Redesigning a nanobody against a Nitrososphaera stress protein

The target is a putative universal stress family protein from Nitrososphaera, possibly one domain of it: MAKPILVPHDGTEMSDRALDKAIEFARVLKSEIIIVHIVDSRFVPPSATLGLISEKTTLENAKTQLIRILKTGAEIMLKDRIQKAREGGVSARFLLGVGSPAEEIVSIANAEKAEMIIIGSRQLKATKMITLGSIARRVSETASCPVMIIR

The starting nanobody, numbered sequentially along its chain: QVQLQESGGGLVQAGGSLRLSCAASGNTRYIYSMGWYRQAPGKERELVAGITDDGSTNYADSVKGRFTISRDNAKNTVYLQMNSLKPEDTAVYYCAVGASVSVSSTLGFAYWGQGTQVTVSS

The two are predicted to dock like this:
Amino acid sequence: MAKPILVPHDGTEMSDRALDKAIEFARVLKSEIIIVHIVDSRFVPPSATLGLISEKTTLENAKTQLIRILKTGAEIMLKDRIQKAREGGVSARFLLGVGSPAEEIVSIANAEKAEMIIIGSRQLKATKMITLGSIARRVSETASCPVMIIR
Amino acid sequence: QVQLQESGGGLVQAGGSLRLSCAASGNTRYIYSMGWYRQAPGKERELVAGITDDGSTNYADSVKGRFTISRDNAKNTVYLQMNSLKPEDTAVYYCAVGASVSVSSTLGFAYWGQGTQVTVSS
Repeated sequence: MAKPILVPHDGTEMSDRALDKAIEFARVLKSEIIIVHIVDSRFVPPSATLGLISEKTTLENAKTQLIRILKTGAEIMLKDRIQKAREGGVSARFLLGVGSPAEEIVSIANAEKAEMIIIGSRQLKATKMITLGSIARRVSETASCPVMIIR
Repeated sequence: QVQLQESGGGLVQAGGSLRLSCAASGNTRYIYSMGWYRQAPGKERELVAGITDDGSTNYADSVKGRFTISRDNAKNTVYLQMNSLKPEDTAVYYCAVGASVSVSSTLGFAYWGQGTQVTVSS
């Protein structure tokens, strides 16, 4: 069975370009695409910012609900991209996680025995310059499979 | 990789009961939802029941009141208790698990079992 191609996706145009390239390669390799989004757990507000929550249990419940909301939004985006891949003639599924994006992406690639990771670069909105981005850099430094960065 | 082991299918007379089980093993870290789908010959695969990690459930109208889904998160196992079985419940039943926060679509399920046959004789 052909090894899957892993495509991290954050809903941006650069991630869409990575997905387009992955569809092209997956057709040739007869590989499945796994589209991955990681809700970055570092963006959950600290307890001091919430102000109204004094109990540890109430604070943890609020954090859990926020993460669930973020997962719901990510799922909508991911389902749309699954359809795009399937319309391109490629089998696709998604995984959704919570944590540190680069670490989770590499962990998933290892666990799924991915053939490669195809990941988008970052476009700076003010200048439209394309940079490697911290997530792509960290993934390329720590992955044990080939990493293709799409500019 | 996630492996799904289904069990509990078989032949039963109408009005009888069966309990299906599906245990997920391997990289289960990203499993949020678990569910059961079925496919009768010549028909498309359809939702039977699904359950999320917060306990929310969804049932096909044709099985409401007869089937009960439950899960054991510690064992990564989903169960389907099927009561008052009818011949039209005859199908291959597939366990599915995935990252979906809703069980209304197959698109949210990343891993599928091989299926277990349920046959209800009249």

All structures and binding outcomes here come from computer prediction, not from experiment.

The first round puts leucine in place of the nanobody's Tyr30, in CDR1, and valine in place of Tyr111, in CDR3. Tyr30 rests on the target's Gly97 and Ile108 and hydrogen bonds to Glu104, while Tyr111 lies against Arg93, Leu95 and Glu112, hydrogen bonding to the charged pair. Predicted binding is greatly reduced, and no reliable pose emerges. The smaller side chains probably cannot supply the tyrosines' broad rings or polar tips.

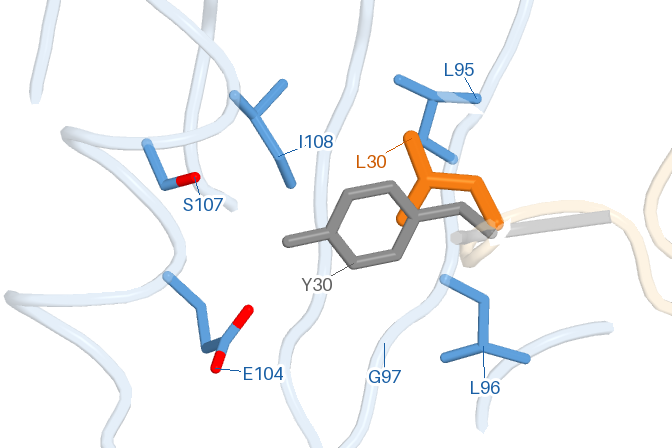
Leucine at 30, overlaid on the earlier pose near the target's Gly97, Glu104 and Ile108, with the old side chain gray, the new one orange and target residues blue. In every panel, a dashed line is a polar contact in that particular model; the description keeps to bonds found in a majority of the models.

Next come tyrosine in place of Arg29 (CDR1) and glycine in place of Asp54 (CDR2), which form salt bridges with the target's Glu104 and Arg68, respectively. Predicted affinity falls sharply, leaving the nanobody's placement uncertain. Both replacements are neutral, so lost charge pairing is the likely cause.

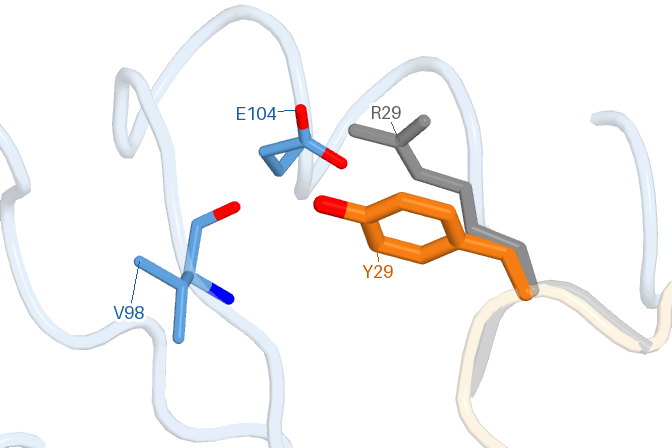
Tyrosine at 29, overlaid on the earlier pose near the target's Val98 and Glu104.

Round three tries arginine in place of CDR3's Ser102, which grazes the target's Glu75, and phenylalanine in place of Tyr111, the partner of Arg93 and Glu112. The result is a large predicted loss, with no dependable pose. Phenylalanine keeps the ring but lacks the hydrogen-bonding hydroxyl, though the bulky arginine could equally be responsible.

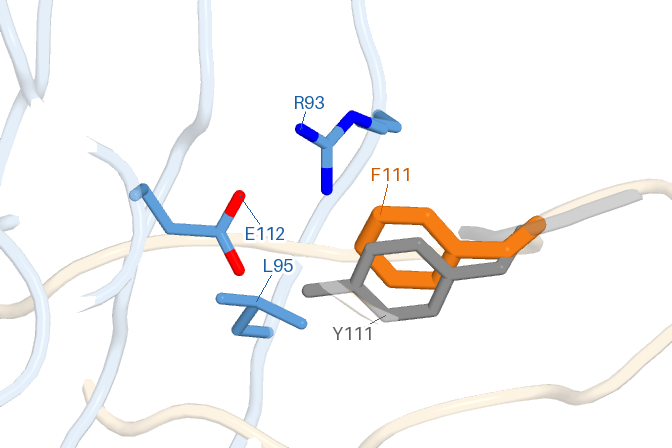
Phenylalanine at 111, overlaid on the earlier pose by the target's Arg93, Leu95 and Glu112.

Still on the starting design, aspartate goes in place of Ala110, a CDR3 residue touching the target's Arg93. Predicted binding is improved, and this becomes the running best. Asp110 still leans on Arg93, and its negative charge plausibly suits that neighbor, although no salt bridge appears. Elsewhere, the nanobody's Tyr30 and Tyr32 take over from Ala99 against the target's Leu96, while Gln1 and Asn27 let go of the target's Ala111.

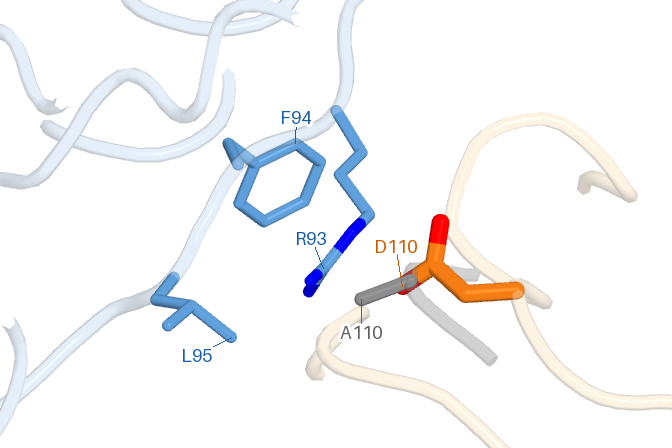
Aspartate at 110 beside the target's Arg93, Phe94 and Leu95.

Round five places lysine at Ser100 and glutamine at Ser105, both in CDR3. Ser100 hydrogen bonds to the target's Glu75, and Ser105 only brushes Lys79. The pair is predicted to destabilize the complex severely, and no clear pose survives. Lysine might seem a natural partner for glutamate, but it may be too long for a spot that serine already reaches.

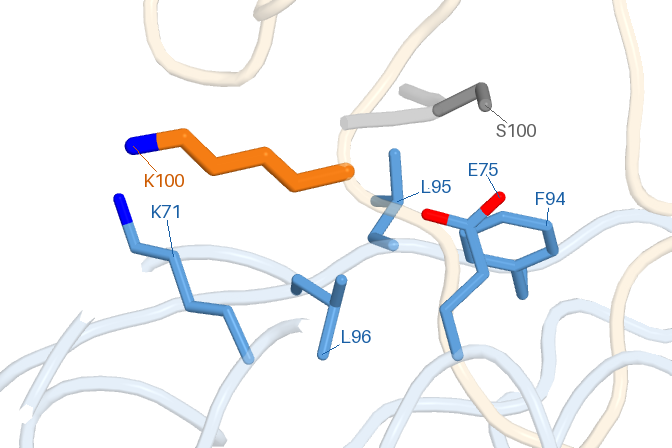
Lysine at 100, overlaid on the earlier pose among the target's Glu75, Phe94 and Leu96.

The following round has arginine in place of Tyr32 (CDR1) and glutamate in place of Leu107 (CDR3). Tyr32 lies against the target's Lys71 and Leu96 and hydrogen bonds to the Leu96 backbone, while Leu107 rests on Lys79. Predicted affinity falls. Arg32 keeps the backbone bond but gives up the packing and brings positive charge close to Lys71, and Glu107 finds no lasting partner. Repulsion and lost nonpolar contact probably both contribute.

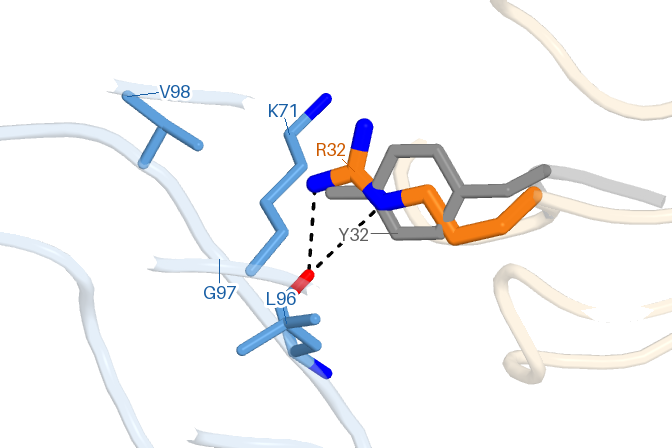
Arginine at 32 near the target's Lys71 and Leu96.

Round seven has just one replacement, arginine in place of Ser100, the hydrogen-bond partner of the target's Glu75. Predicted binding is heavily reduced, without a trustworthy pose. This time position 100 alone is responsible, which suggests that a complementary charge cannot make up for excess bulk here.

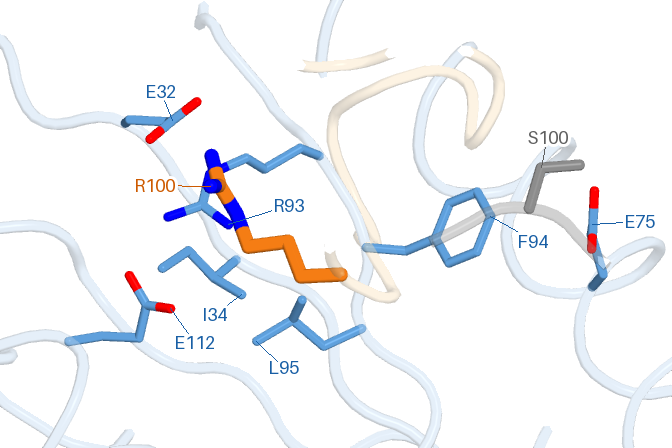
Arginine at 100, overlaid on the earlier pose near the target's Glu75, Arg93 and Phe94.

Then methionine goes in place of Tyr30 and valine in place of Tyr32. Between them, these rings cover the target's Lys71, Leu96, Gly97 and Ile108, and hydrogen bond to Glu104 and the Leu96 backbone. A large predicted loss follows, and the binding position is unresolved. Nonpolar character alone seems insufficient for this patch.

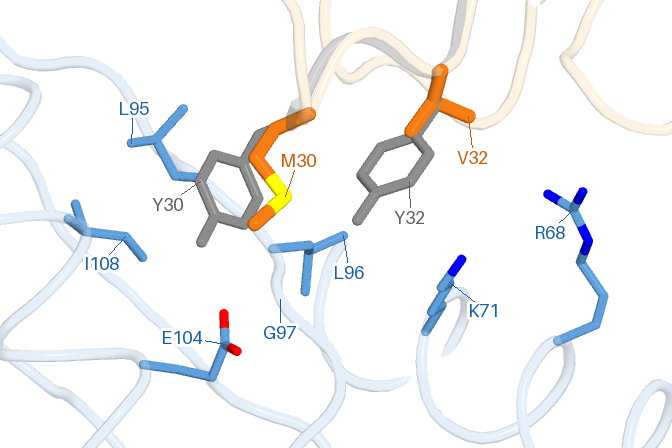
Methionine at 30 and valine at 32, overlaid on the earlier pose by the target's Lys71, Leu96 and Ile108.

Round nine pairs glutamine in place of Tyr30, which spans the target's Leu96, Gly97, Glu104 and Ile108, with methionine in place of CDR3's Gly108, in faint contact with Phe94. Predicted affinity falls steeply, with no settled pose. Glutamine can hydrogen bond but offers little flat surface, a plausible handicap, though its effect cannot be separated from the methionine's.

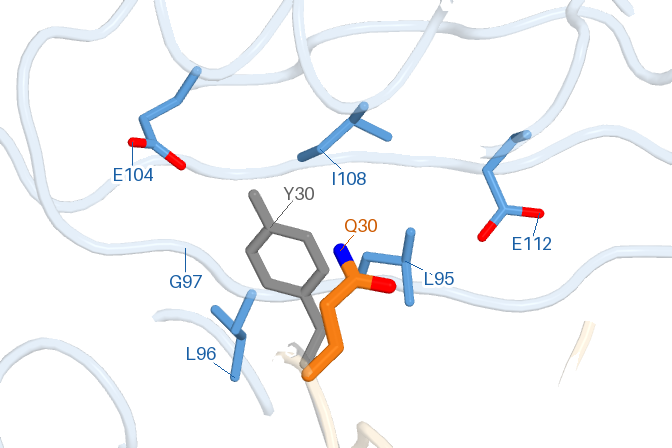
Glutamine at 30, overlaid on the earlier pose near the target's Leu96, Glu104 and Ile108.

Round ten uses phenylalanine in place of Tyr30 and valine in place of Tyr32, the residues that share the target's Leu96 and reach Glu104 and Lys71, respectively. This is predicted to destabilize the complex strongly, again leaving no credible pose. Keeping a ring at 30 is not enough here, perhaps because its hydroxyl is gone, or because valine is too short at 32.

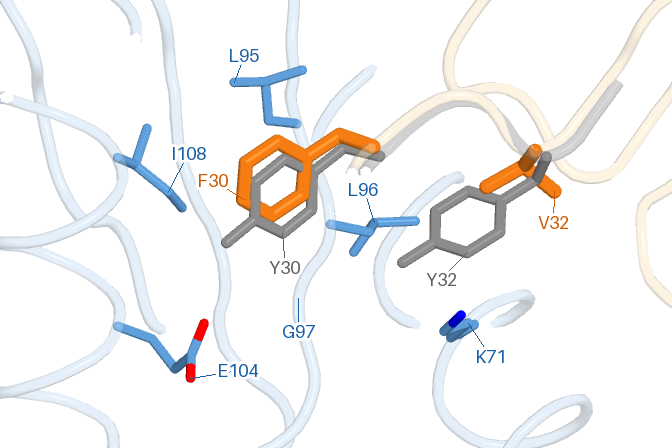
Phenylalanine at 30 and valine at 32 with the target's Lys71, Leu96 and Glu104.

Next, tryptophan goes in place of Tyr30, on the target's Leu96, Gly97, Glu104 and Ile108, and asparagine in place of Ser102, at the fringe of Glu75. Predicted affinity rises, and both replacements join Asp110 in the running best. Trp30 settles on the target's helix at Ser107, Ile108 and Ala111, without the old bond to Glu104, while Asn102 still only skims Glu75. The nanobody's Asn27 regains the target's Ala111, and Arg29 adds a hydrogen bond to Ser107. The larger ring may cover the helix better, but neither replacement is tested alone.

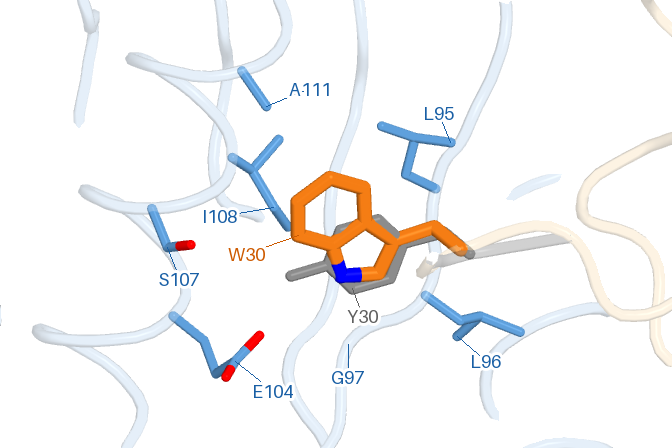
Tryptophan at 30 with the target's Ser107, Ile108 and Ala111.

Round twelve puts arginine in place of Ser100 on this updated design, where the serine still bonds to the target's Glu75. Once more the predicted loss is large and the pose indeterminate. The apparent shortage of room persists despite the changes nearby.

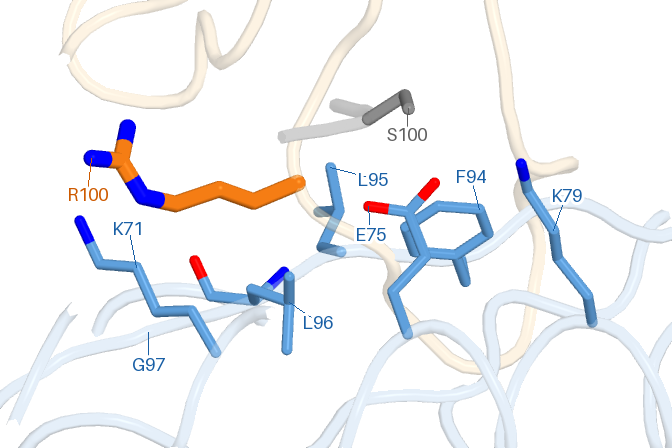
Arginine at 100, overlaid on the earlier pose near the target's Lys71, Glu75 and Lys79.

Round thirteen combines arginine in place of CDR2's Asp53, now salt-bridged to the target's Lys71, with phenylalanine in place of Tyr111, which hydrogen bonds to Arg93. Predicted binding is drastically reduced, and no convincing arrangement is found. Reversing the charge likely turns attraction into repulsion, and the missing hydroxyl may add to the cost.

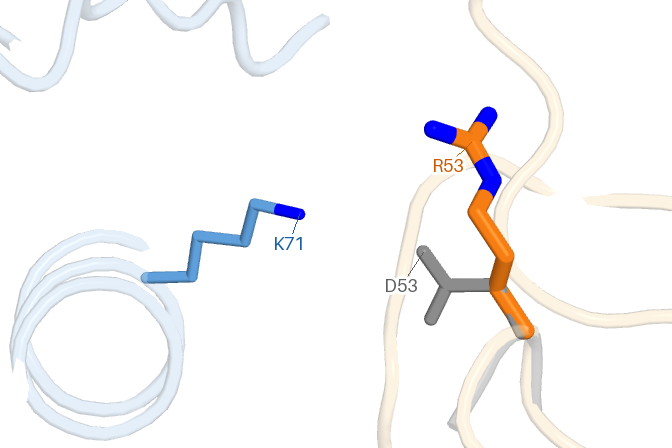
Arginine at 53, overlaid on the earlier pose beside the target's Lys71.

Then come tryptophan in place of Arg29, which holds the target's Glu104 and Ser107, and leucine in place of Tyr32, which sits on Lys71 and Leu96. Predicted affinity falls a long way, with no reliable pose. Tryptophan cannot form the salt bridge, nor leucine a side-chain hydrogen bond, and either could explain it.

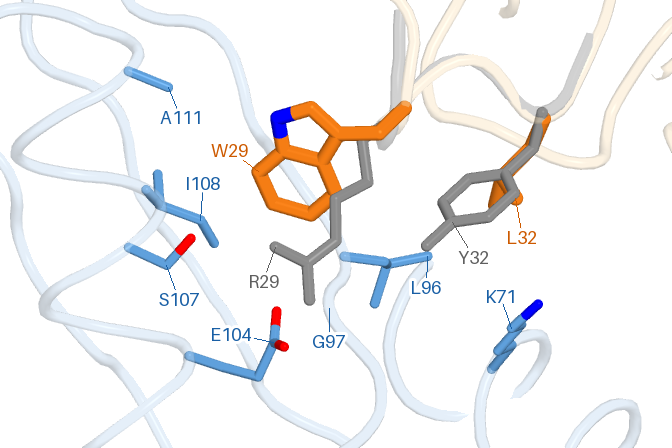
Tryptophan at 29 and leucine at 32, overlaid on the earlier pose near the target's Lys71, Leu96 and Glu104.

Round fifteen sets glycine in place of Thr106 and methionine in place of Gly108, CDR3 positions that now have no consistent contact with the target. The pair is predicted to stabilize the complex and enters the running best. The Gly106 backbone hydrogen bonds to the target's Lys79, and Met108 lies against that same lysine. The nanobody's Val101 gains the target's Leu96, and Asn102 gains Thr72 and a backbone bond to Glu75, although Asn27 slips off Ala111. Glycine's flexibility may let the loop settle closer. Methionine at 108 also featured in round nine's predicted loss, so its value may depend on its companions.

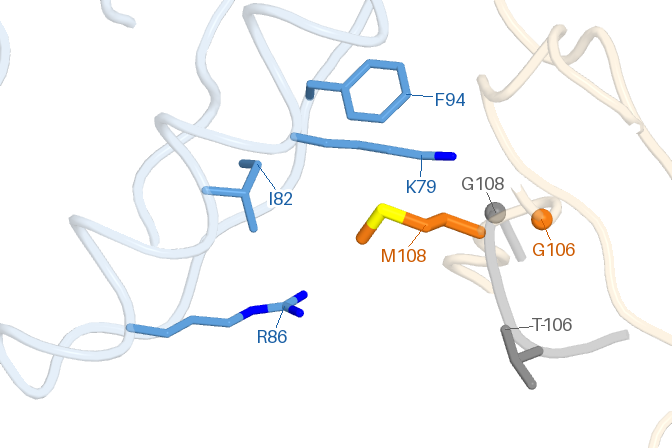
Glycine at 106 and methionine at 108 near the target's Lys79, Ile82 and Phe94.

Round sixteen brings phenylalanine in place of CDR3's Val101 and aspartate in place of Tyr111. Val101 nestles against the target's Lys71 and Leu96, its backbone bonded to Glu75, while Tyr111 now only grazes Arg93 and Glu112. Predicted binding is sharply reduced, and the pose becomes uncertain. The ring may crowd valine's niche, and aspartate may be repelled by Glu112.

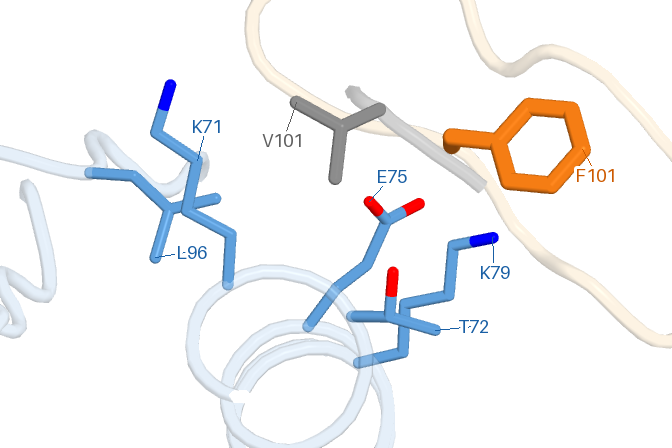
Phenylalanine at 101, overlaid on the earlier pose among the target's Lys71, Glu75 and Leu96.

The best design overall comes from round fifteen and carries Trp30, Asn102, Gly106, Met108 and Asp110. It shows a large predicted gain over the start, with a confidently modelled interface in which Trp30 also hydrogen bonds to the target's Glu104.

Its sequence is: QVQLQESGGGLVQAGGSLRLSCAASGNTRWIYSMGWYRQAPGKERELVAGITDDGSTNYADSVKGRFTISRDNAKNTVYLQMNSLKPEDTAVYYCAVGASVNVSSGLMFDYWGQGTQVTVSS

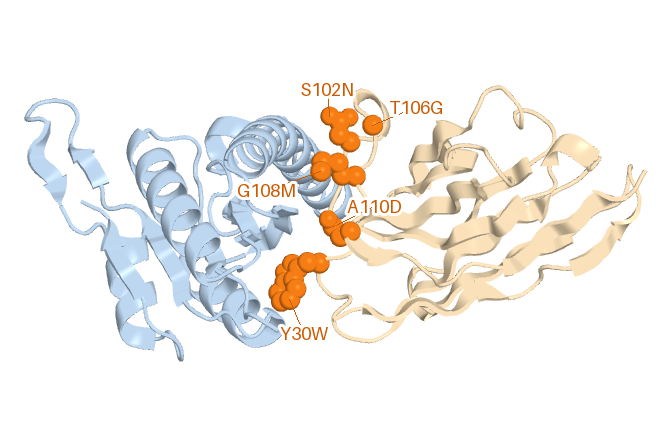
The final complex, with the target pale blue, the nanobody pale orange and side chains that differ from the start as orange spheres.

Against this target, the predictions favor large aromatics that can hydrogen bond in the nanobody's CDR1: tryptophan at 30 on the helix around the target's Ile108, and tyrosine at 32 on Lys71 and Leu96. They favor complementary charges, with the nanobody's Arg29 facing Glu104, Asp53 near Lys71, Asp54 facing Arg68 and Asp110 beside Arg93. In CDR3 they favor compact residues at 99 to 102, along the target's Phe94 to Leu96 and Glu75, and glycine at 106 with methionine at 108 against Lys79.

The predictions disfavor long, positive side chains at the nanobody's position 100, and probably also positive charge near the target's Lys71, bulk at 101 and smaller residues at 30 or 32. Tyr111 seems worth keeping too, although its faint final contacts do not explain why. Most of these preferences rest on paired replacements, and only aspartate at 110 and arginine at 100 are tested alone.